# Side-chain preferences of a minibinder against a bacterial DUF4286 protein

A tyrosine in a loop between a helix and a strand marked the binding site on the target, a bacterial DUF4286 family protein. Two helices of a 74-residue minibinder met around this ring. All structures here were modelled, and every gain, loss or lack of effect was a computational estimate, not a measurement.

Target sequence: MKTPEQSNPIFVYEVNLTIEIPIFNQHKTWLIEHFHDMVTKNNFMELKLFFVKNTDPTNDEYLRYQKIVAQYYISDYKILQDYLEKQSKKMRSQVIEKLGYHYSVSRRVFELAETFKSTSKSSL

Starting binder: RSDEFFEEYRQKHFPGLTLEKLAKLDVKEIVLEVEDGFQRVNGPEPFPVPFVREFTEFLIRLAKESRKERGLDQ

This is the structural model for those sequences.
Amino acid sequence: MKTPEQSNPIFVYEVNLTIEIPIFNQHKTWLIEHFHDMVTKNNFMELKLFFVKNTDPTNDEYLRYQKIVAQYYISDYKILQDYLEKQSKKMRSQVIEKLGYHYSVSRRVFELAETFKSTSKSSL
Amino acid sequence: RSDEFFEEYRQKHFPGLTLEKLAKLDVKEIVLEVEDGFQRVNGPEPFPVPFVREFTEFLIRLAKESRKERGLDQ
Repeated sequence: MKTPEQSNPIFVYEVNLTIEIPIFNQHKTWLIEHFHDMVTKNNFMELKLFFVKNTDPTNDEYLRYQKIVAQYYISDYKILQDYLEKQSKKMRSQVIEKLGYHYSVSRRVFELAETFKSTSKSSL
Repeated sequence: RSDEFFEEYRQKHFPGLTLEKLAKLDVKEIVLEVEDGFQRVNGPEPFPVPFVREFTEFLIRLAKESRKERGLDQ
């Protein structure tokens, strides 16, 4: 529960990547380090990195493409605005230099509305 | 998919990416424009990689032709 004096909501900058598997395998270590650099260089709170699970057995795209979701948690919208204005093209250009145009990407921003956790923890 | 198809696609979905503008962009800038355009067209879902690659390759060729026609070759 936020106090009135700490009304800045948490934001998530989400990057969705689809990459040709041979290219992903070749550059996986660099790409993960790039995701880490996004956090440390731009003062983001944390990264949640997901490899998308294929749940459609009729879809064979996952045999050719790795799908990744990078969610950056950000404590102040001004931090995200500063990134988008000052650093985004540089960081995006680094990805282009590594992957060429063998990937597709989309981005969106969330404002975190609620975190609800199970209360079924064993107390004892 | 043909160059004619991609030219029609550019005119329909990337109207701001004119021949004059393309002549001034390098490859990285073209990729950035393509990313921004597909964000607009497809929202939060990445567009299929083969389409993005082929369309980007078309735009790179078109940019080279436009630079040559405008005397901007180096």

Binder helix 3 lay along the target helix bearing Arg92 and Ile96, the following loop crossed the target strands, and helix 4 covered Tyr101. Below, positions 27 to 60 belong to the binder and all other numbered residues to the target. Each variant was built on and compared with the reference, the best design up to that point.

## The charged contacts of helices 3 and 4

The first variant combined Asp36Glu, Gln39Glu, Val49Glu and Arg53Asn. Asp36 and Arg53 had formed salt bridges with Arg92 and Glu20, Gln39 had bonded to the Arg107 backbone, and Val49 had nestled among Thr18, Glu20, Tyr65 and Tyr103. It ranked far worse, and no reliable pose emerged. Placing an acid beside Glu20 while removing that residue's positive partner may have caused repulsion.

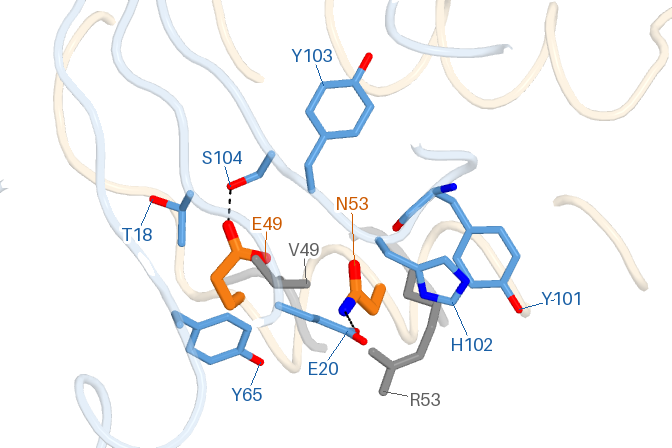
Val49Glu and Arg53Asn near Thr18, Glu20, Tyr65 and Tyr101, with old side chains gray, new ones orange and target residues blue. In every panel, a dashed line is a polar contact in that particular model; only those that persist from model to model count as bonds in the text.

Gln39Glu was next joined by Pro44Gly, Pro50Glu and Glu57Arg, at positions that had rested against Arg107, Arg108, Tyr65 and Tyr101, respectively. The modelled interaction weakened. Glu50 gained a salt bridge to Arg64, but Gly44 left Arg108 and Pro46 lost strand contacts. Removing two prolines may have loosened the loop.

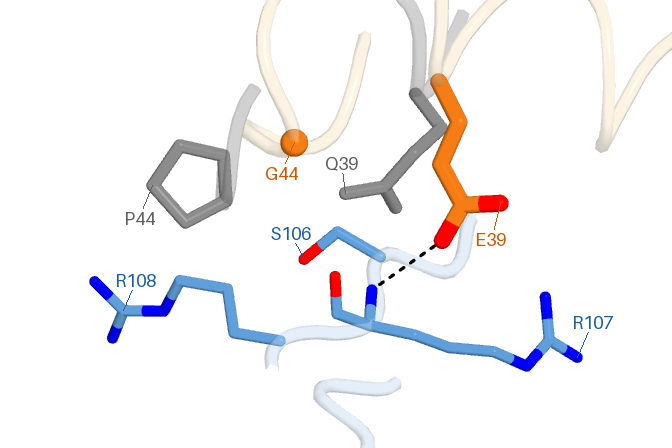
Gln39Glu and Pro44Gly beside Ser106, Arg107 and Arg108.

Leu32Glu, Glu35Trp, Val52Arg and Ile60Val followed. Leu32 had covered Arg92 and Ile96, while Glu35 had paired with Arg92 and Arg107 and hydrogen-bonded to Tyr103. Val52 had grazed Tyr103 and Ser104, and Ile60 had met Tyr101. The set was predicted to be strongly deleterious, leaving no credible placement. Charge against Ile96 and a bulky ring between the arginines were plausible causes.

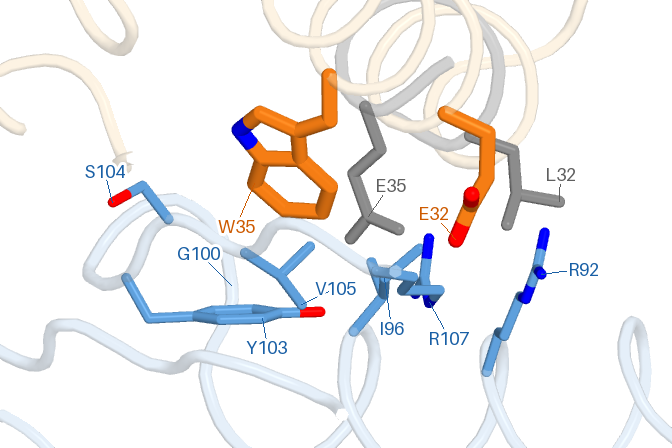
Glu35Trp and Leu32Glu near Arg92, Ile96, Tyr103 and Arg107.

## The loop across the strands

Pro44Asn and Pro46Gln replaced one proline that touched Arg108 and bonded through its backbone to Ser106, and another that lay over Asn16 and Ser104 to Ser106. The variant ranked better and became the reference. Asn44 only brushed Arg108, but Gln46 hydrogen-bonded to Thr18 and the backbones of Asn16 and Ser104. An amide can both donate and accept hydrogen bonds, which probably suited these exposed strand groups.

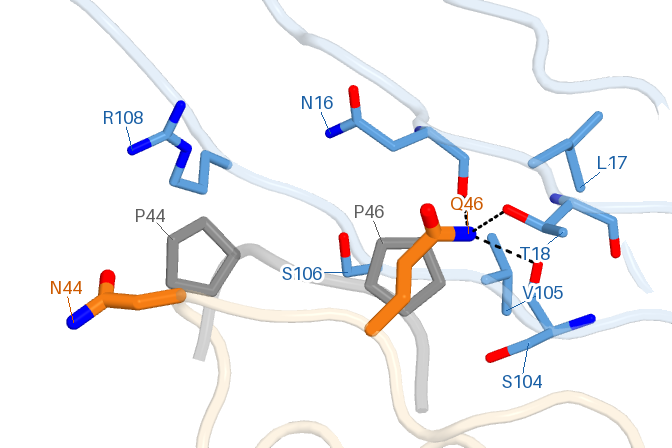
Pro46Gln and Pro44Asn with Asn16, Thr18, Ser104, Ser106 and Arg108.

## Helix 3 opposite Arg92

Val31Leu, Glu35Ser, Asp36Asn and Glu57Tyr altered both acids paired with Arg92, along with the valine against Ile96 and Tyr101 and the glutamate against Tyr101. The modelled interaction became much weaker. Tyr57 added a hydrogen bond to Tyr101, but Ser35 reached only Ile96 and Asn36 had no lasting partner. Abandoning Arg92 probably outweighed the gain.

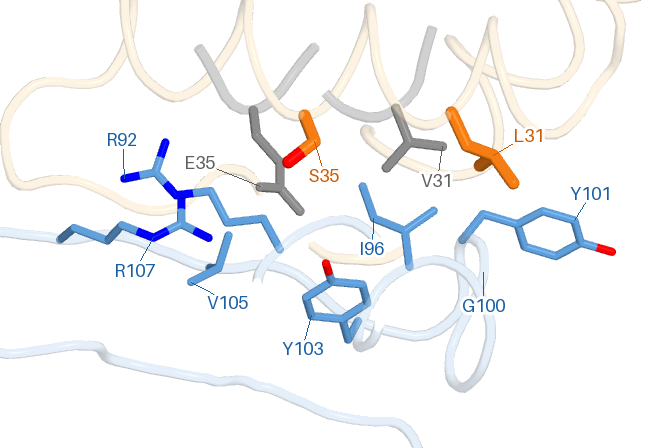
Glu35Ser and Val31Leu around Arg92, Ile96, Tyr101 and Tyr103.

Another variant carried Val27Ile, Lys28Arg, Glu35Asp and Glu45Phe. Besides Glu35 and its polar network, this changed Lys28, the salt-bridge partner of Glu97, and residues that merely skirted Tyr101 and Ser106. It ranked worse. Asp35 kept both arginine bridges but lost Tyr103 and Val105, and Arg28 no longer paired with Glu97. Conserving charge apparently could not make up for altered geometry.

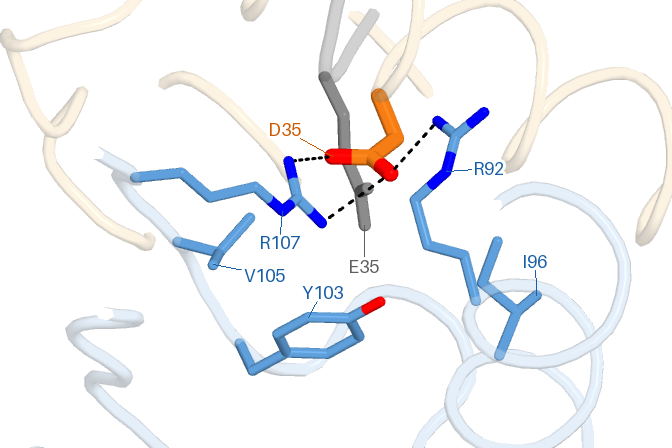
Glu35Asp with Arg92, Tyr103, Val105 and Arg107.

## The Ser104 strand and its neighbours

Gln46Glu, Phe47Met, Arg53Leu and Ile60Phe changed the loop amide, a residue backbone-bonded to Ser104, the partner of Glu20 and a contact with Tyr101. Together they were predicted to be neutral, and the reference stood. Glu46 exchanged its bonds to the target backbone for a salt bridge with Lys67, while Leu53 lost Glu20 but met His102. Gains and losses may have cancelled.

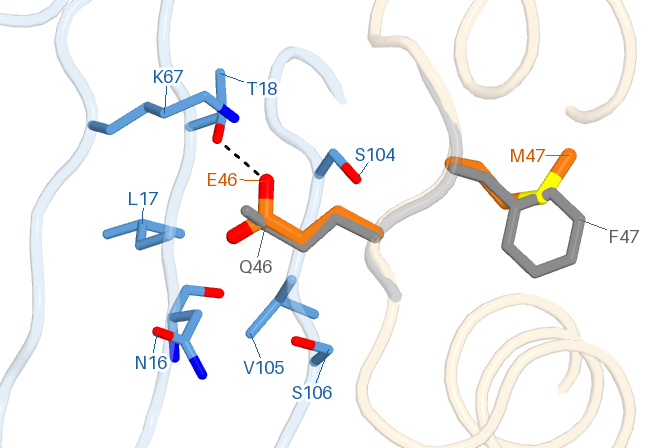
Gln46Glu and Phe47Met near Asn16, Thr18, Lys67 and Ser104.

Val27Lys, Glu35Gln, Val41Ile and Glu57Lys came next. Val27 and Val41 had made little or no contact, Glu35 had bridged the arginines, and Glu57 had lain against Tyr101. The modelled interaction strengthened, and all four mutations were carried forward. Gln35 hydrogen-bonded to Arg92 and Tyr103 and retained Val105, so a charge appeared dispensable there. Lys57 stayed on Tyr101, and Lys27 and Ile41 had no steady partners. The contacts did not explain the gain.

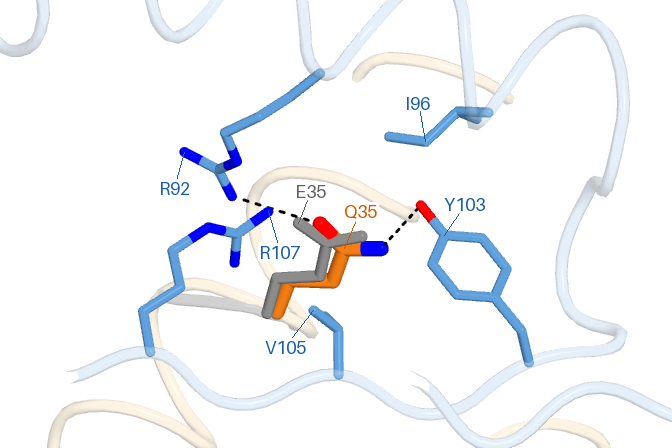
Glu35Gln with Arg92, Tyr103, Val105 and Arg107.

Phe47Met was then tested alone, at the position whose backbone bonded to Ser104. It was predicted to be beneficial and entered the reference. Met47 made the same bond, so the cause was unclear; a flexible side chain may have let the loop settle more comfortably.

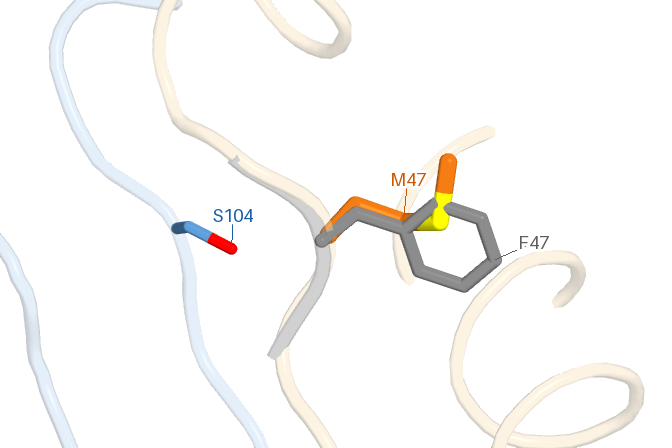
Phe47Met beside Ser104.

Leu32Met, Gln35Ala, Gln46Met and Ile60Arg replaced both hydrogen-bonding glutamines at 35 and 46, plus the nonpolar contacts with Ile96 and Tyr101 at 32 and 60. This variant ranked far worse. Met46 spread across the strands without hydrogen bonds, Ala35 scarcely reached Ile96, and Met32 left Arg92. Broader packing seemed a poor substitute for polar anchoring.

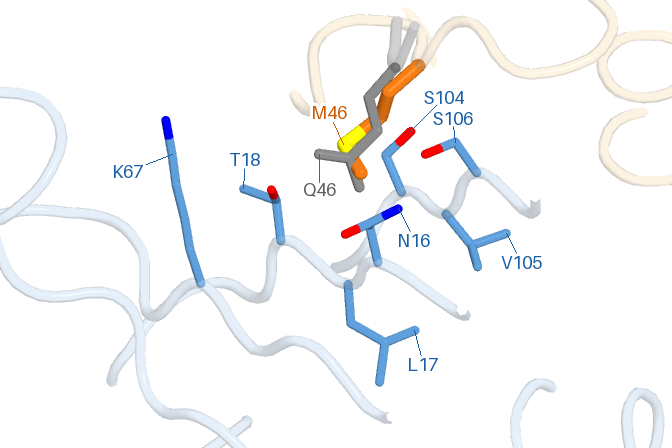
Gln46Met over Asn16, Leu17, Thr18 and Ser104 to Ser106.

## Around Tyr103

Gln35Lys and Val52Ala changed the amide linking Arg92 to Tyr103 and a valine now resting on Ser104. A large drop in modelled interaction strength followed. Lys35 bonded to the Tyr103 backbone but lost Arg92, perhaps through like-charge repulsion, and Ala52 hardly reached Ser104.

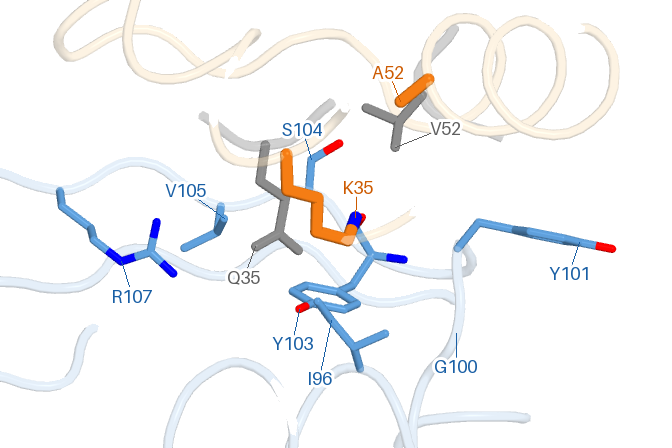
Gln35Lys and Val52Ala near Ile96, Tyr103, Ser104 and Arg107.

Gly43Asn and Val49Leu enlarged a glycine at the fringe of Ser106 and the valine among Thr18, Glu20, Tyr65 and Tyr103. The pair ranked worse. Leu49 touched additional residues, including His102 and Ser104, but Asn43 found no partner and the Asn44 backbone lost the bond it had recovered with Ser106. Either crowding at 49 or reduced flexibility at 43 could have displaced the loop.

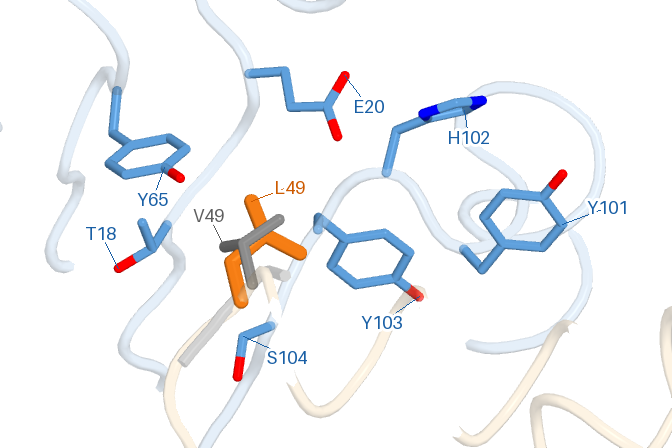
Gly43Asn's companion mutation, Val49Leu, among Thr18, Glu20, Tyr65 and Tyr103.

Leu32Gln and Arg53His replaced the leucine over Arg92 and Ile96 and the arginine paired with Glu20. The prediction was strongly deleterious. His53 offered Glu20 a hydrogen bond in place of the salt bridge, and both Gln32 and Gln35 lacked their reference contact with Arg92. A polar residue at 32 may have unsettled helix 3.

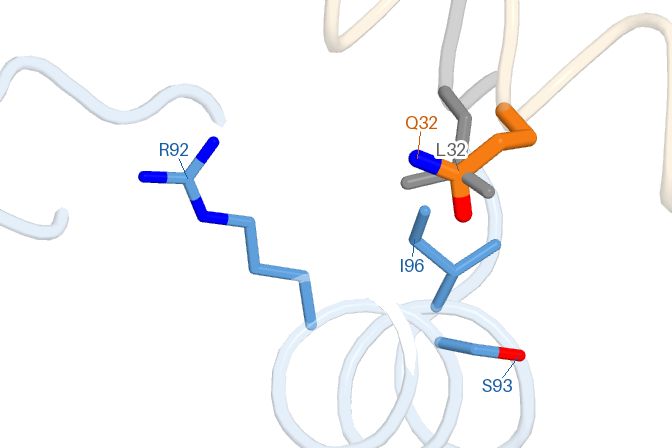
Leu32Gln facing Arg92, Ser93 and Ile96.

## The Arg92–Glu97 helix

Lys28Glu, Gln35Asn, Asp36Glu and Gly43Lys altered the partner of Glu97, both polar partners of Arg92 and the glycine near Ser106. The modelled interaction was far weaker. None of the new residues made more than glancing contact. Glu28 probably repelled Glu97, and Asn35 may have been too short to span Arg92 and Tyr103.

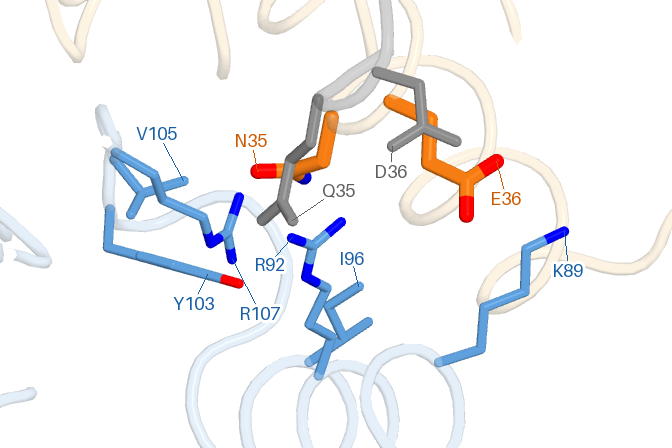
Gln35Asn and Asp36Glu near Lys89, Arg92, Ile96 and Tyr103.

Gln35His alone replaced the amide that bonded to Arg92 and Tyr103. It ranked worse. His35 lay against Ile96 and Tyr103 and bonded instead to the Gly100 backbone, while Leu32 lost Arg92 and Lys28 lost Ile96. The rigid ring apparently could not reproduce glutamine's bridge and shifted its neighbours.

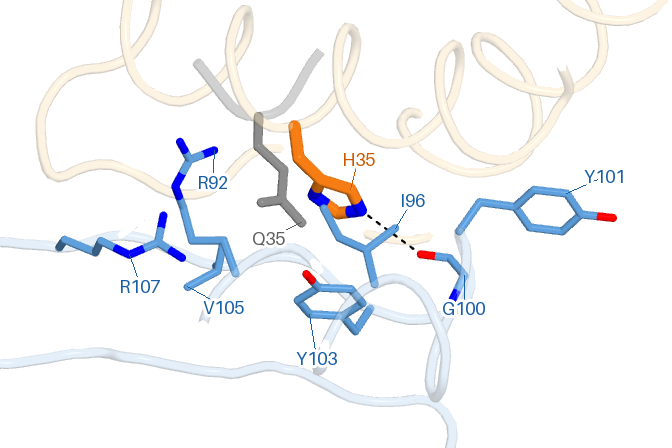
Gln35His among Arg92, Ile96, Gly100 and Tyr103.

Leu32Pro and Asp36Glu changed the leucine over Arg92 and Ile96 and the aspartate paired with Arg92. They were predicted to be deleterious. Pro32 kept only Ile96, and Glu36 sat loosely near Ser93 and Ile96 without a salt bridge. Proline may have distorted the helix, since Lys28 and Val31 also lost contacts.

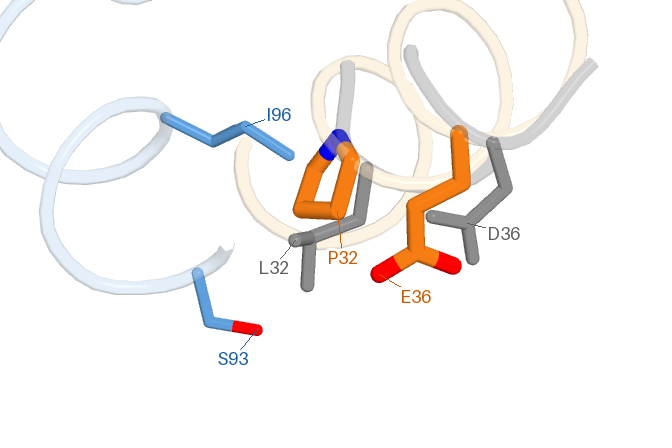
Leu32Pro and Asp36Glu near Ser93 and Ile96, with the old binder laid onto the new pose.

## The strand surface and the Tyr101 loop

Gln35Thr, Gln39Trp, Asn44Arg and Val49Tyr replaced residues engaging Arg92 and Tyr103, Arg107, Ser106 and Arg108, and the Thr18–Tyr65 patch, respectively. The variant ranked far worse and could not be placed with confidence. The large rings may not have fitted, and Arg44 could have repelled Arg108.

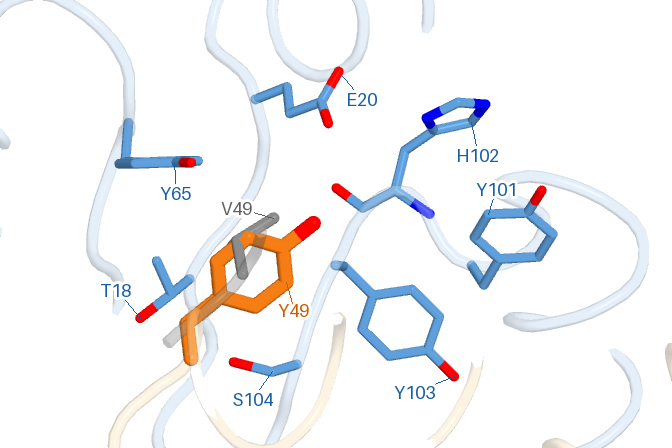
Val49Tyr near Thr18, Glu20, Tyr65 and Tyr103.

Lys28Leu, Gln35Trp, Asp36Gln and Ile60Trp changed the partners of Glu97 and Arg92 and the isoleucine on Tyr101. The modelled interaction weakened sharply, with no dependable pose. Losing both of helix 3's salt bridges while adding bulk was a likely cause.

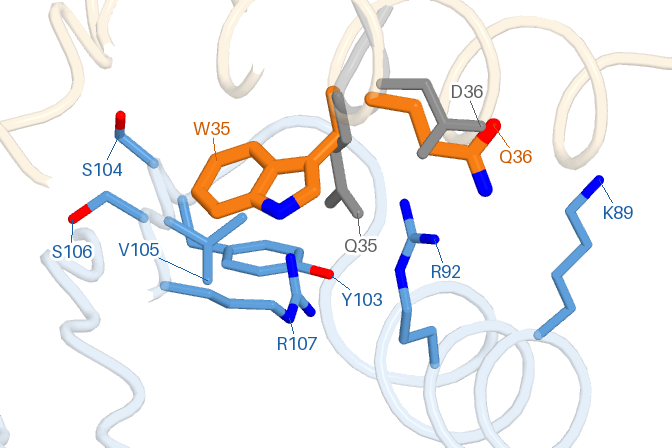
Gln35Trp and Asp36Gln near Arg92, Tyr103 and Arg107, with the variant laid onto the earlier design's pose.

## What the target asked of a binder

The best design carried Val27Lys, Glu35Gln, Val41Ile, Pro44Asn, Pro46Gln, Phe47Met and Glu57Lys. It ranked far better than the start, and its interface was predicted with confidence.

Final binder: RSDEFFEEYRQKHFPGLTLEKLAKLDKKEIVLEVQDGFQRINGNEQMPVPFVREFTKFLIRLAKESRKERGLDQ

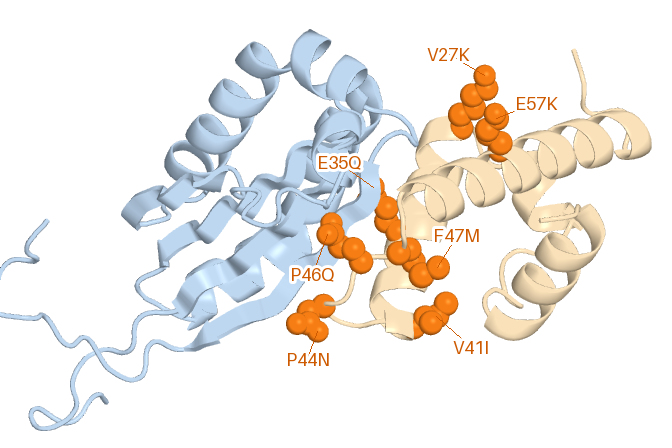
The final complex, with the target pale blue, the binder pale orange and side chains differing from the start as orange spheres.

On helix 3, the predictions favored Lys28 opposite Glu97, nonpolar Val31 and Leu32 over Ile96, Asp36 against Arg92, and Gln39 at Arg107. Position 35 fared best with glutamine or glutamate, long and polar enough to link Arg92 with Tyr103. In the loop, they favored Asn44 together with a hydrogen-bonding Gln46, and methionine over phenylalanine at 47. On helix 4, the preferred arrangement had a compact Val49, Val52 on Ser104, Arg53 near Glu20, and Thr56, Lys57 and Ile60 against Tyr101, although one variant lost the Glu20 bridge without net cost.

Only the preferences for Met47 over phenylalanine and Gln35 over histidine came from single mutations; the rest were inferred from combinations and contacts. With that limit, the predictions argued against short, bulky or positive residues at 35, polar residues or proline at 32, larger side chains at 49, like charges facing Glu20 or Glu97, and any change that pulled helix 3 away from Arg92.